Substitutions in an antibody Fv against an insect DRBM domain-containing protein

The starting design is an antibody Fv that sits on a mostly helical face of a DRBM domain-containing protein from Neoptera, taking in a neighbouring loop as well. Nobody measured binding here; every structure and outcome is a computed prediction.

Target sequence: MLQSAVLKVQTFNYVQFLQEIASEQQFEVTYVDIEEKTITGKCQCLVQLSTLPVAVCHGQGGTSKEAQTEAALHALEYLKIMTRK

Starting design: VH: QVQLVQSGGEVKKPGASVKVSCKASGYKFTYLSFSWVRQAPGQGLEWMGWIRAYDDDTKYAQKVQGRVSMTIDTHTSTANMELRSLRSDDTAVYYCAKLFGSSSSSNSYYEIDVWGQGTTVTVSS VL: DVVMTQSPLSLPVTLGQPASISCRSSQSLLDNPFLSPVSWFQQRPGQSPRRLIYKDILQRSGVPDRFSGSGSGTDFTLKISRVEAEDVGVYYCMQGYQTPYTFGGGTKVEIK

Co-folded model of the target and the binder:
Amino acid sequence: MLQSAVLKVQTFNYVQFLQEIASEQQFEVTYVDIEEKTITGKCQCLVQLSTLPVAVCHGQGGTSKEAQTEAALHALEYLKIMTRK
Amino acid sequence: QVQLVQSGGEVKKPGASVKVSCKASGYKFTYLSFSWVRQAPGQGLEWMGWIRAYDDDTKYAQKVQGRVSMTIDTHTSTANMELRSLRSDDTAVYYCAKLFGSSSSSNSYYEIDVWGQGTTVTVSS
Amino acid sequence: DVVMTQSPLSLPVTLGQPASISCRSSQSLLDNPFLSPVSWFQQRPGQSPRRLIYKDILQRSGVPDRFSGSGSGTDFTLKISRVEAEDVGVYYCMQGYQTPYTFGGGTKVEIK
Repeated sequence: MLQSAVLKVQTFNYVQFLQEIASEQQFEVTYVDIEEKTITGKCQCLVQLSTLPVAVCHGQGGTSKEAQTEAALHALEYLKIMTRK
Repeated sequence: QVQLVQSGGEVKKPGASVKVSCKASGYKFTYLSFSWVRQAPGQGLEWMGWIRAYDDDTKYAQKVQGRVSMTIDTHTSTANMELRSLRSDDTAVYYCAKLFGSSSSSNSYYEIDVWGQGTTVTVSS
Repeated sequence: DVVMTQSPLSLPVTLGQPASISCRSSQSLLDNPFLSPVSWFQQRPGQSPRRLIYKDILQRSGVPDRFSGSGSGTDFTLKISRVEAEDVGVYYCMQGYQTPYTFGGGTKVEIK
């Protein structure tokens, strides 16, 4: 049984939420799809945040949307760490 | 800072309709989602529904289902709520409120971030 | 529908002392690392409600540090570490977890 379904069942619209934070905090979010697949054949995506300093996060998945979503998730995790208090 | 400014108060007779507008500023409107909440005199807060700009989803509380319409005009950055077939127990202060958060297929994590100043609607014969 | 039961209904407080308000949901609300299923609001006399607690994913203020929220599952608490005169008003919890979203009945905070 593939347990990655736990992530799918709990999916939060990370791309939409990241954009909402960016609008509130006034930085830009830019996604770049990577043409090359991973060794296991997965799509790849980078997301850049025009924060200070600039942040770049990577995601991968079976589709370009899934890769983008994972990149957004990693960006949110980064932002949570950088804003923790 | 997002600010929400609502239209002025209104006095209506039973059976009429009211339209309350809510103009947002200081924000890119295409990302905004709104809730409407009302408060009858001396009472608590009652959720009426939402409208989400990013996927055009609407949901209404059962008590007002069939009598309420919520829309967003992205050109004017204005959310509108219309309540039809007014009754005396619709007398309340009506608030627009900016939602912040997201949802999944099974549940949500929405918080209310910013409230408008409120619009008093009085329904009397 | 998720019912939010808030207690106490009236809370007389002493300036400078801690205060606590409880909110219980009729079903378990799952937590999330970025957002809470439960929000807290303050409504001062004659004013609109205002948001009290943010998860710290955002870099913004406007809420005094003396307000904190905690809880999970069905039990949620708003704490004021040191009550000030400006804290008078009615406090509400809200669940934003399942539609229809629902509020607690309110807690009136007064200085005694």

H: and L: mark the binder's heavy and light chains, and residues without a prefix are the target's. Numbering runs sequentially along each chain, not by an antibody scheme.

CDR-H3 lies across the middle of the site, with H:F100 against F17, E20 and I21, and H:Y109 on F12. From CDR-L1, L:F34 nestles among Y14, F17, L73, L76, E77 and K80, while L:L35 covers F12 and F17. CDR-L2 sets L:I57 against I21, L76 and L79, and CDR-H1 reaches S23 through H:Y27.

1. Between the starting design and H:S102A/H:S105G, the better predicted binder is the variant. H:A102 gives up the serine's hydrogen bonds to Q16 and the N13 backbone, and rests against F12, Q16 and F17. H:G101 also loses its bonds to Q16 and E20. In exchange, H:G105 pairs backbone to backbone with T11, and H:S103 does so with N13 while also bonding to Q16. Glycine's flexibility may help the two loops line up, though neither substitution is tested alone. Both carry forward as the running best.

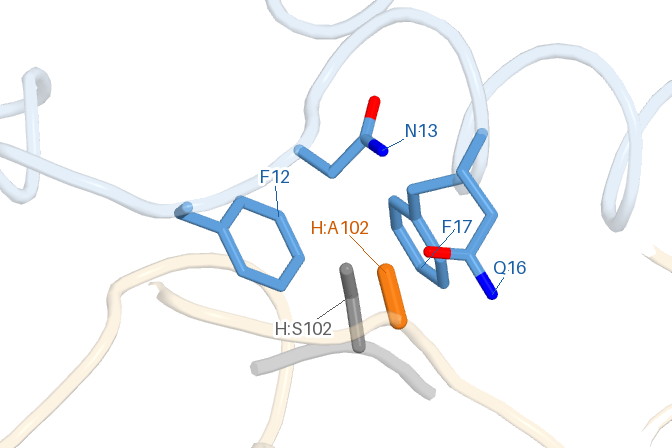
H:S102A beside F12, N13, Q16 and F17, with the old side chain gray, the new one orange and target residues blue. These views use one predicted model apiece and draw its polar contacts as dashes; the discussion ignores those that don't recur across predictions.

2. Next comes H:Y110T/L:D31I, and predicted binding is greatly diminished. In the running best, H:Y110 hydrogen-bonds to Q16 and L:D31 only grazes V9. Threonine is probably too short to reach Q16, but the variant has no reliable placement on the target, so I can't divide the blame.

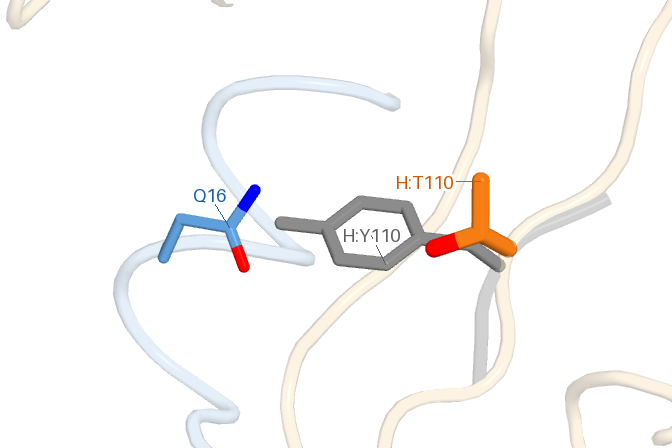
H:Y110T shown with the target's Q16.

3. The predicted interface for H:A102R/H:S103T: likely far worse than that of the running best. H:A102 sits close against F12, Q16 and F17, where arginine plausibly has no room. Threonine's extra methyl could also disturb the bonds from H:S103 to N13 and Q16. Both ideas rest on the old contacts, since the new pose is uncertain.

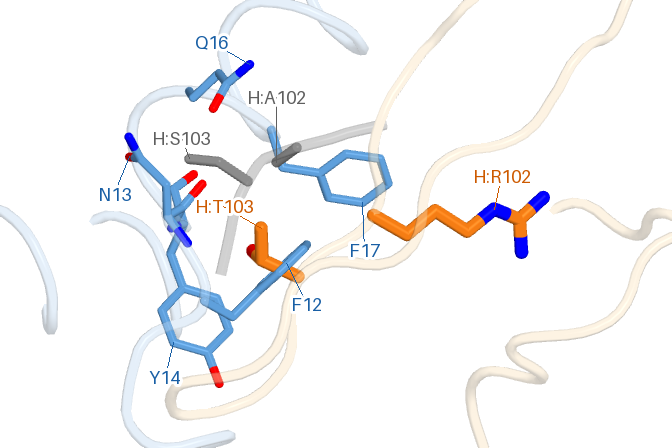
H:A102R/H:S103T laid onto the earlier pose, with F12, N13, Y14, Q16 and F17.

4. Here's my read on H:D113N: probably a gain in predicted affinity. The aspartate holds a negative charge close to the equally negative E24. Asparagine keeps the shape, drops the charge and hydrogen-bonds to E24, which presumably turns a repulsion into an attraction. The design improves even though L:F34 loses contact with E77 and K80, and H:D113N joins the running best.

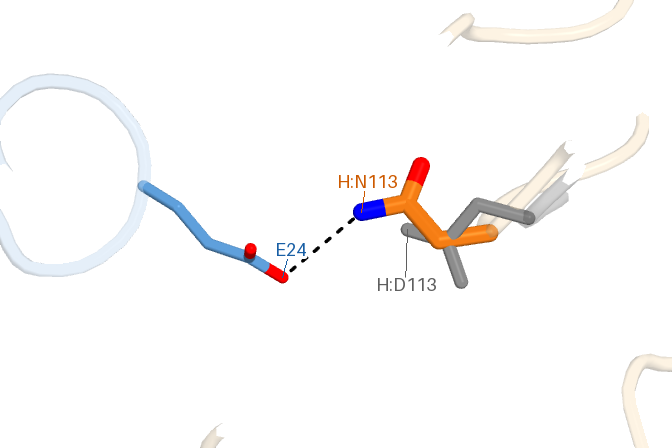
H:D113N shown with the target's E24.

5. Of the running best and H:F100V, the better predicted binder is the running best, by a wide margin. The phenyl ring spreads over F17, E20, I21 and E24 along one side of a helix, whereas valine only brushes the first three. Being hydrophobic is apparently not enough without the reach, and L:F34 regaining K80 doesn't compensate.

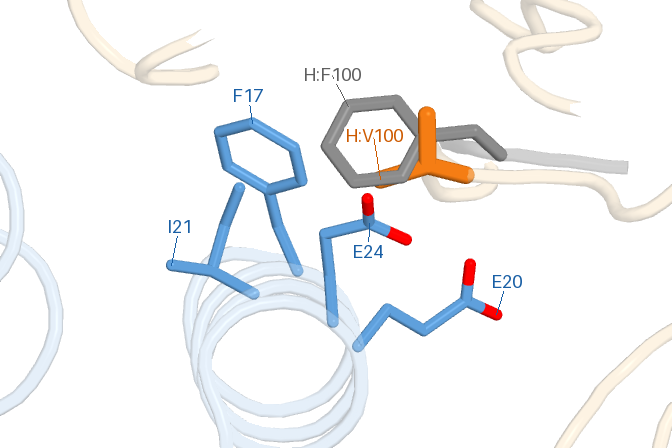
H:F100V with F17, E20, I21 and E24.

6. With H:K28Y/H:Y110L, modelled binding is diminished. Neither lysine nor tyrosine at H:28 holds a lasting contact with the target. Leucine at H:110 lacks the tyrosine's hydroxyl and loses the hydrogen bond to Q16. That loss is the likelier cause and fits design 2, although H:Y110 is never changed alone.

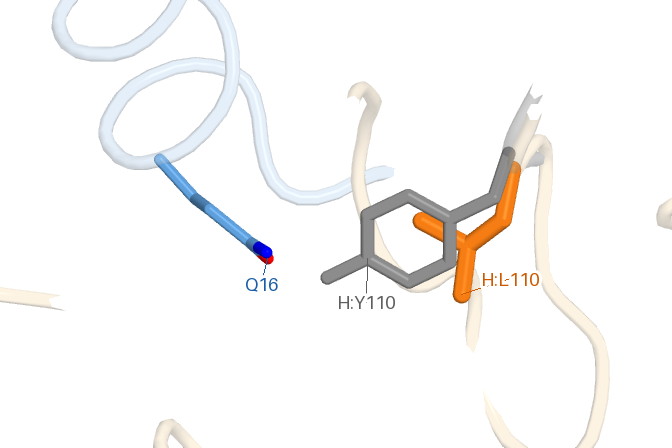
H:Y110L shown with the target's Q16.

7. The computed interface for H:Y27W: likely on a par with that of the running best. Tyrosine touches S23, E24 and Q26 and bonds to the E24 backbone, while tryptophan keeps only S23. Meanwhile H:F29 picks up S23 and H:Y54 bonds to N13, which may even things out. The running best keeps its tyrosine.

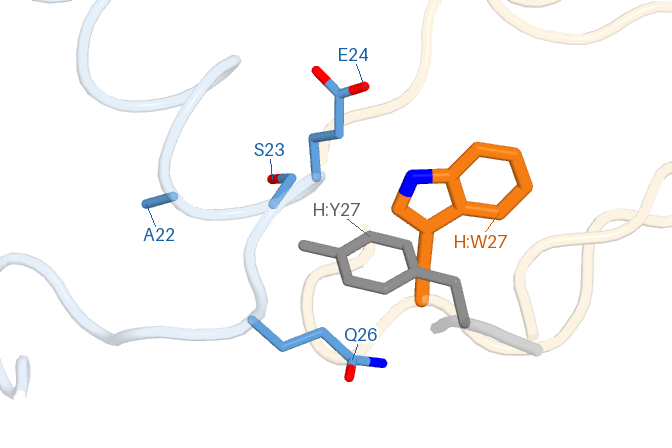
H:Y27W with A22, S23, E24 and Q26.

8. My read on H:G26P: probably no real difference in predicted affinity. The glycine only skims Q26, and proline makes no persistent contact. This edge of CDR-H1 seems to accept a stiffer backbone without profiting from it, and the substitution is not kept.

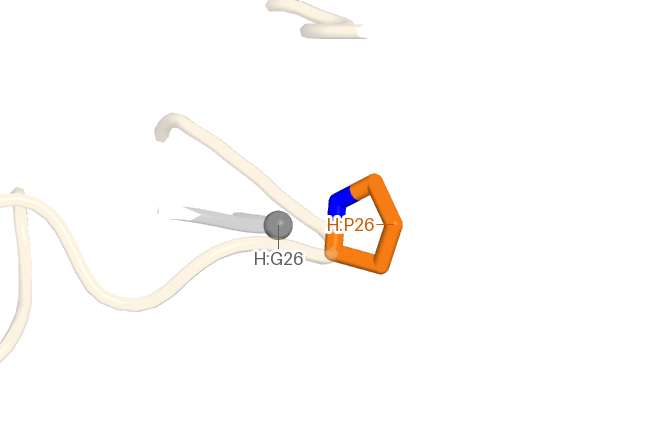
H:G26P, with no target residue near enough to draw.

9. Set H:G101R against the running best, and the running best is the far better predicted binder. There the glycine backbone again hydrogen-bonds to E20, so the main chain runs right against the helix. Arginine might look like a partner for that glutamate, but the variant finds no dependable pose. I suspect there is no space for so large a side chain.

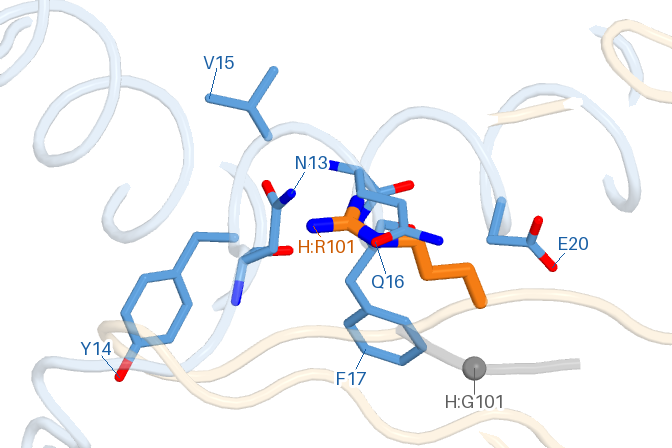
H:G101R laid onto the earlier pose, with N13, Y14, V15, Q16, F17 and E20.

10. Now take L:D31E/L:N32D: predicted binding falls sharply. L:31 loses its faint touch on V9, while L:D32 still lies against F12, as the asparagine does. Elsewhere, H:S104 loses its hydrogen bonds to T11 and the F12 backbone, and L:L35 comes off F12. A new charge beside that aromatic ring may unsettle both binder loops, but the glutamate could contribute too.

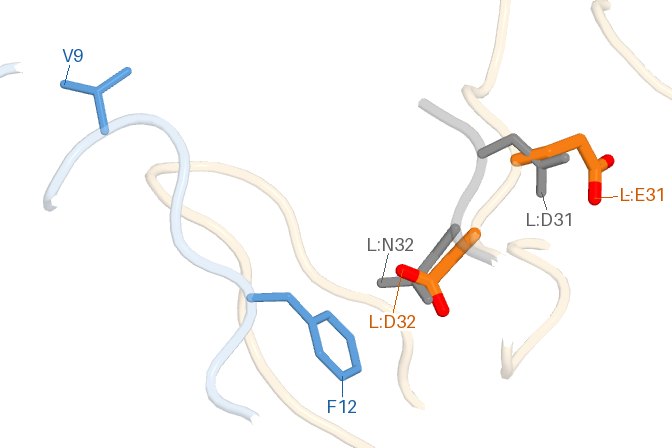
L:D31E/L:N32D with V9 and F12.

11. The modelled interface for H:S103R/H:Y109W: likely much worse than that of the running best. H:S103 ties CDR-H3 to N13 and Q16, and H:Y109 leans on F12. Both replacements are bulkier and could crowd this snug region. The variant can't be placed with any confidence, so that remains a guess.

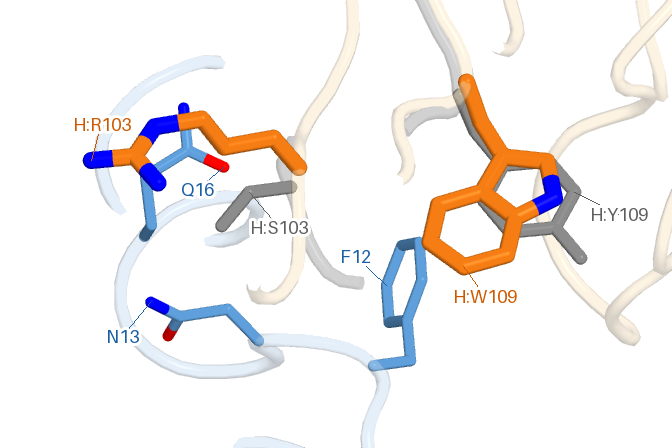
H:S103R/H:Y109W with F12, N13 and Q16.

12. My read on H:F100Y/L:L35F: probably a large loss in predicted affinity. Tyrosine adds a hydroxyl to the ring lying on F17, E20, I21 and E24, and phenylalanine enlarges the residue covering F12 and F17. Since both positions press on F17, together they may overfill the space around it. No trustworthy pose emerges to show whether one matters more.

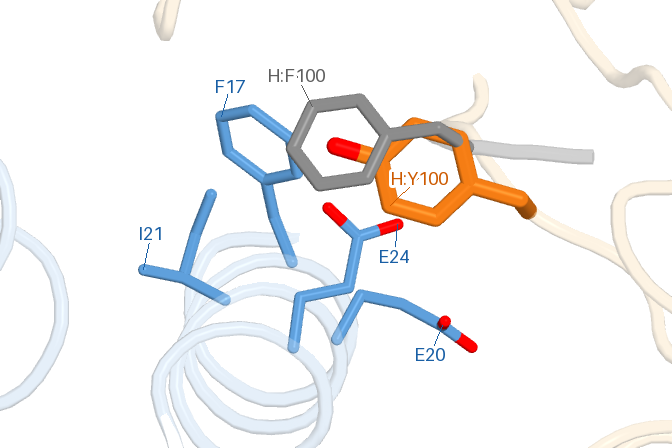
H:F100Y with F17, E20, I21 and E24.

13. Of the running best and L:L35I, the better predicted binder is the variant. Isoleucine touches F12 and F17 just as leucine does, so its own contacts don't explain the gain. Nearby, however, L:L30 now meets V9, and L:F34 recovers E77 and K80. Moving the branch closer to the backbone may seat CDR-L1 better. L:L35I joins the running best.

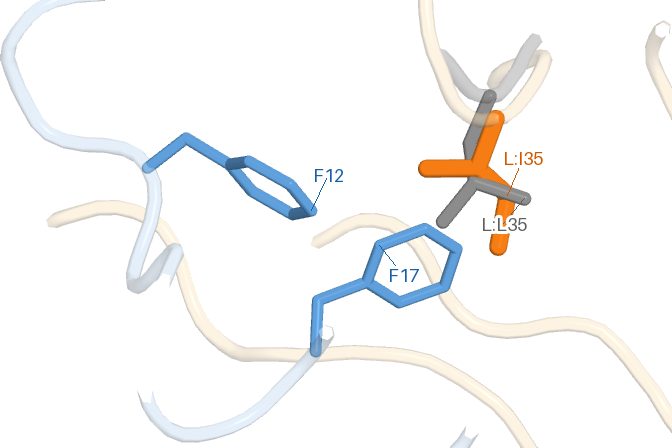
L:L35I with F12 and F17.

14. Here the substitution is H:F29S, and predicted binding is essentially unaffected. The phenylalanine rests on S23, while serine makes no regular contact. As in designs 7 and 8, this part of CDR-H1 appears to contribute little. The running best stays as it is.

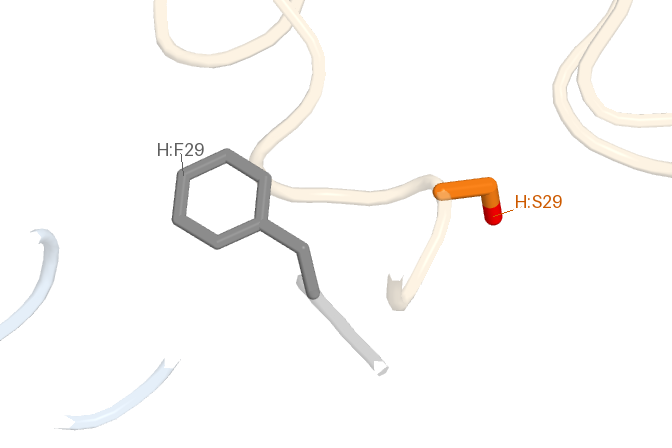
H:F29S, with the old binder laid onto the new pose and no target residue near enough to draw.

15. The predicted interface for H:F100W/L:F34V: likely far worse than that of the running best. Valine probably can't fill the space L:F34 occupies among Y14, F17, L73, L76, E77 and K80. Tryptophan may be too broad for the seat of H:F100 on the helix. With two substitutions and no settled pose, either could be responsible.

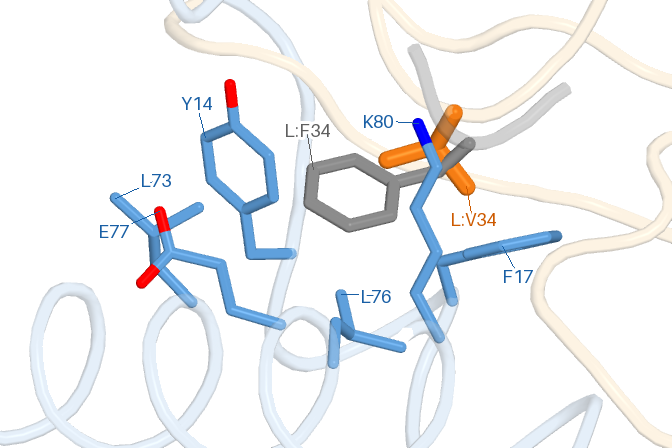
L:F34V laid onto the earlier pose, with Y14, F17, L73, L76, E77 and K80.

The best design overall is design 13, carrying H:S102A/H:S105G/H:D113N/L:L35I. It is predicted to bind far better than the start, and its interface is modelled with confidence.

Final design: VH: QVQLVQSGGEVKKPGASVKVSCKASGYKFTYLSFSWVRQAPGQGLEWMGWIRAYDDDTKYAQKVQGRVSMTIDTHTSTANMELRSLRSDDTAVYYCAKLFGASSGSNSYYEINVWGQGTTVTVSS VL: DVVMTQSPLSLPVTLGQPASISCRSSQSLLDNPFISPVSWFQQRPGQSPRRLIYKDILQRSGVPDRFSGSGSGTDFTLKISRVEAEDVGVYYCMQGYQTPYTFGGGTKVEIK

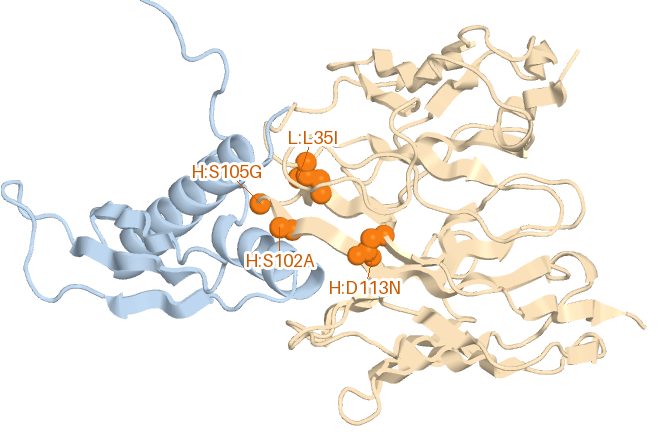
The whole final complex, with the target pale blue, the binder pale orange and side chains that differ from the start as orange spheres.

So what does this target want? The predictions favor closely fitted hydrophobic cover over F12, F17, I21 and L76. That means phenylalanine at H:100, where valine alone costs a great deal, and isoleucine over leucine at L:35. L:F34 and L:I57 span the two helices and look worth keeping, although the first is changed only in a pair and the second never.

Along T11 to Q16, the predictions favor small residues from H:101 to H:105, which seem to let the CDR-H3 backbone come close enough to hydrogen-bond. The best design also keeps H:Y109 on F12 and H:Y110 bonded to Q16. Opposite E24, a neutral amide at H:113 is preferred to an acid.

They disfavor arginine at H:101 and, on the evidence of paired substitutions, added bulk at H:102 or H:103, larger rings around F12 and F17, and an acid at L:32. The single substitutions at H:26, H:27 and H:29 are tolerated but bring no predicted gain.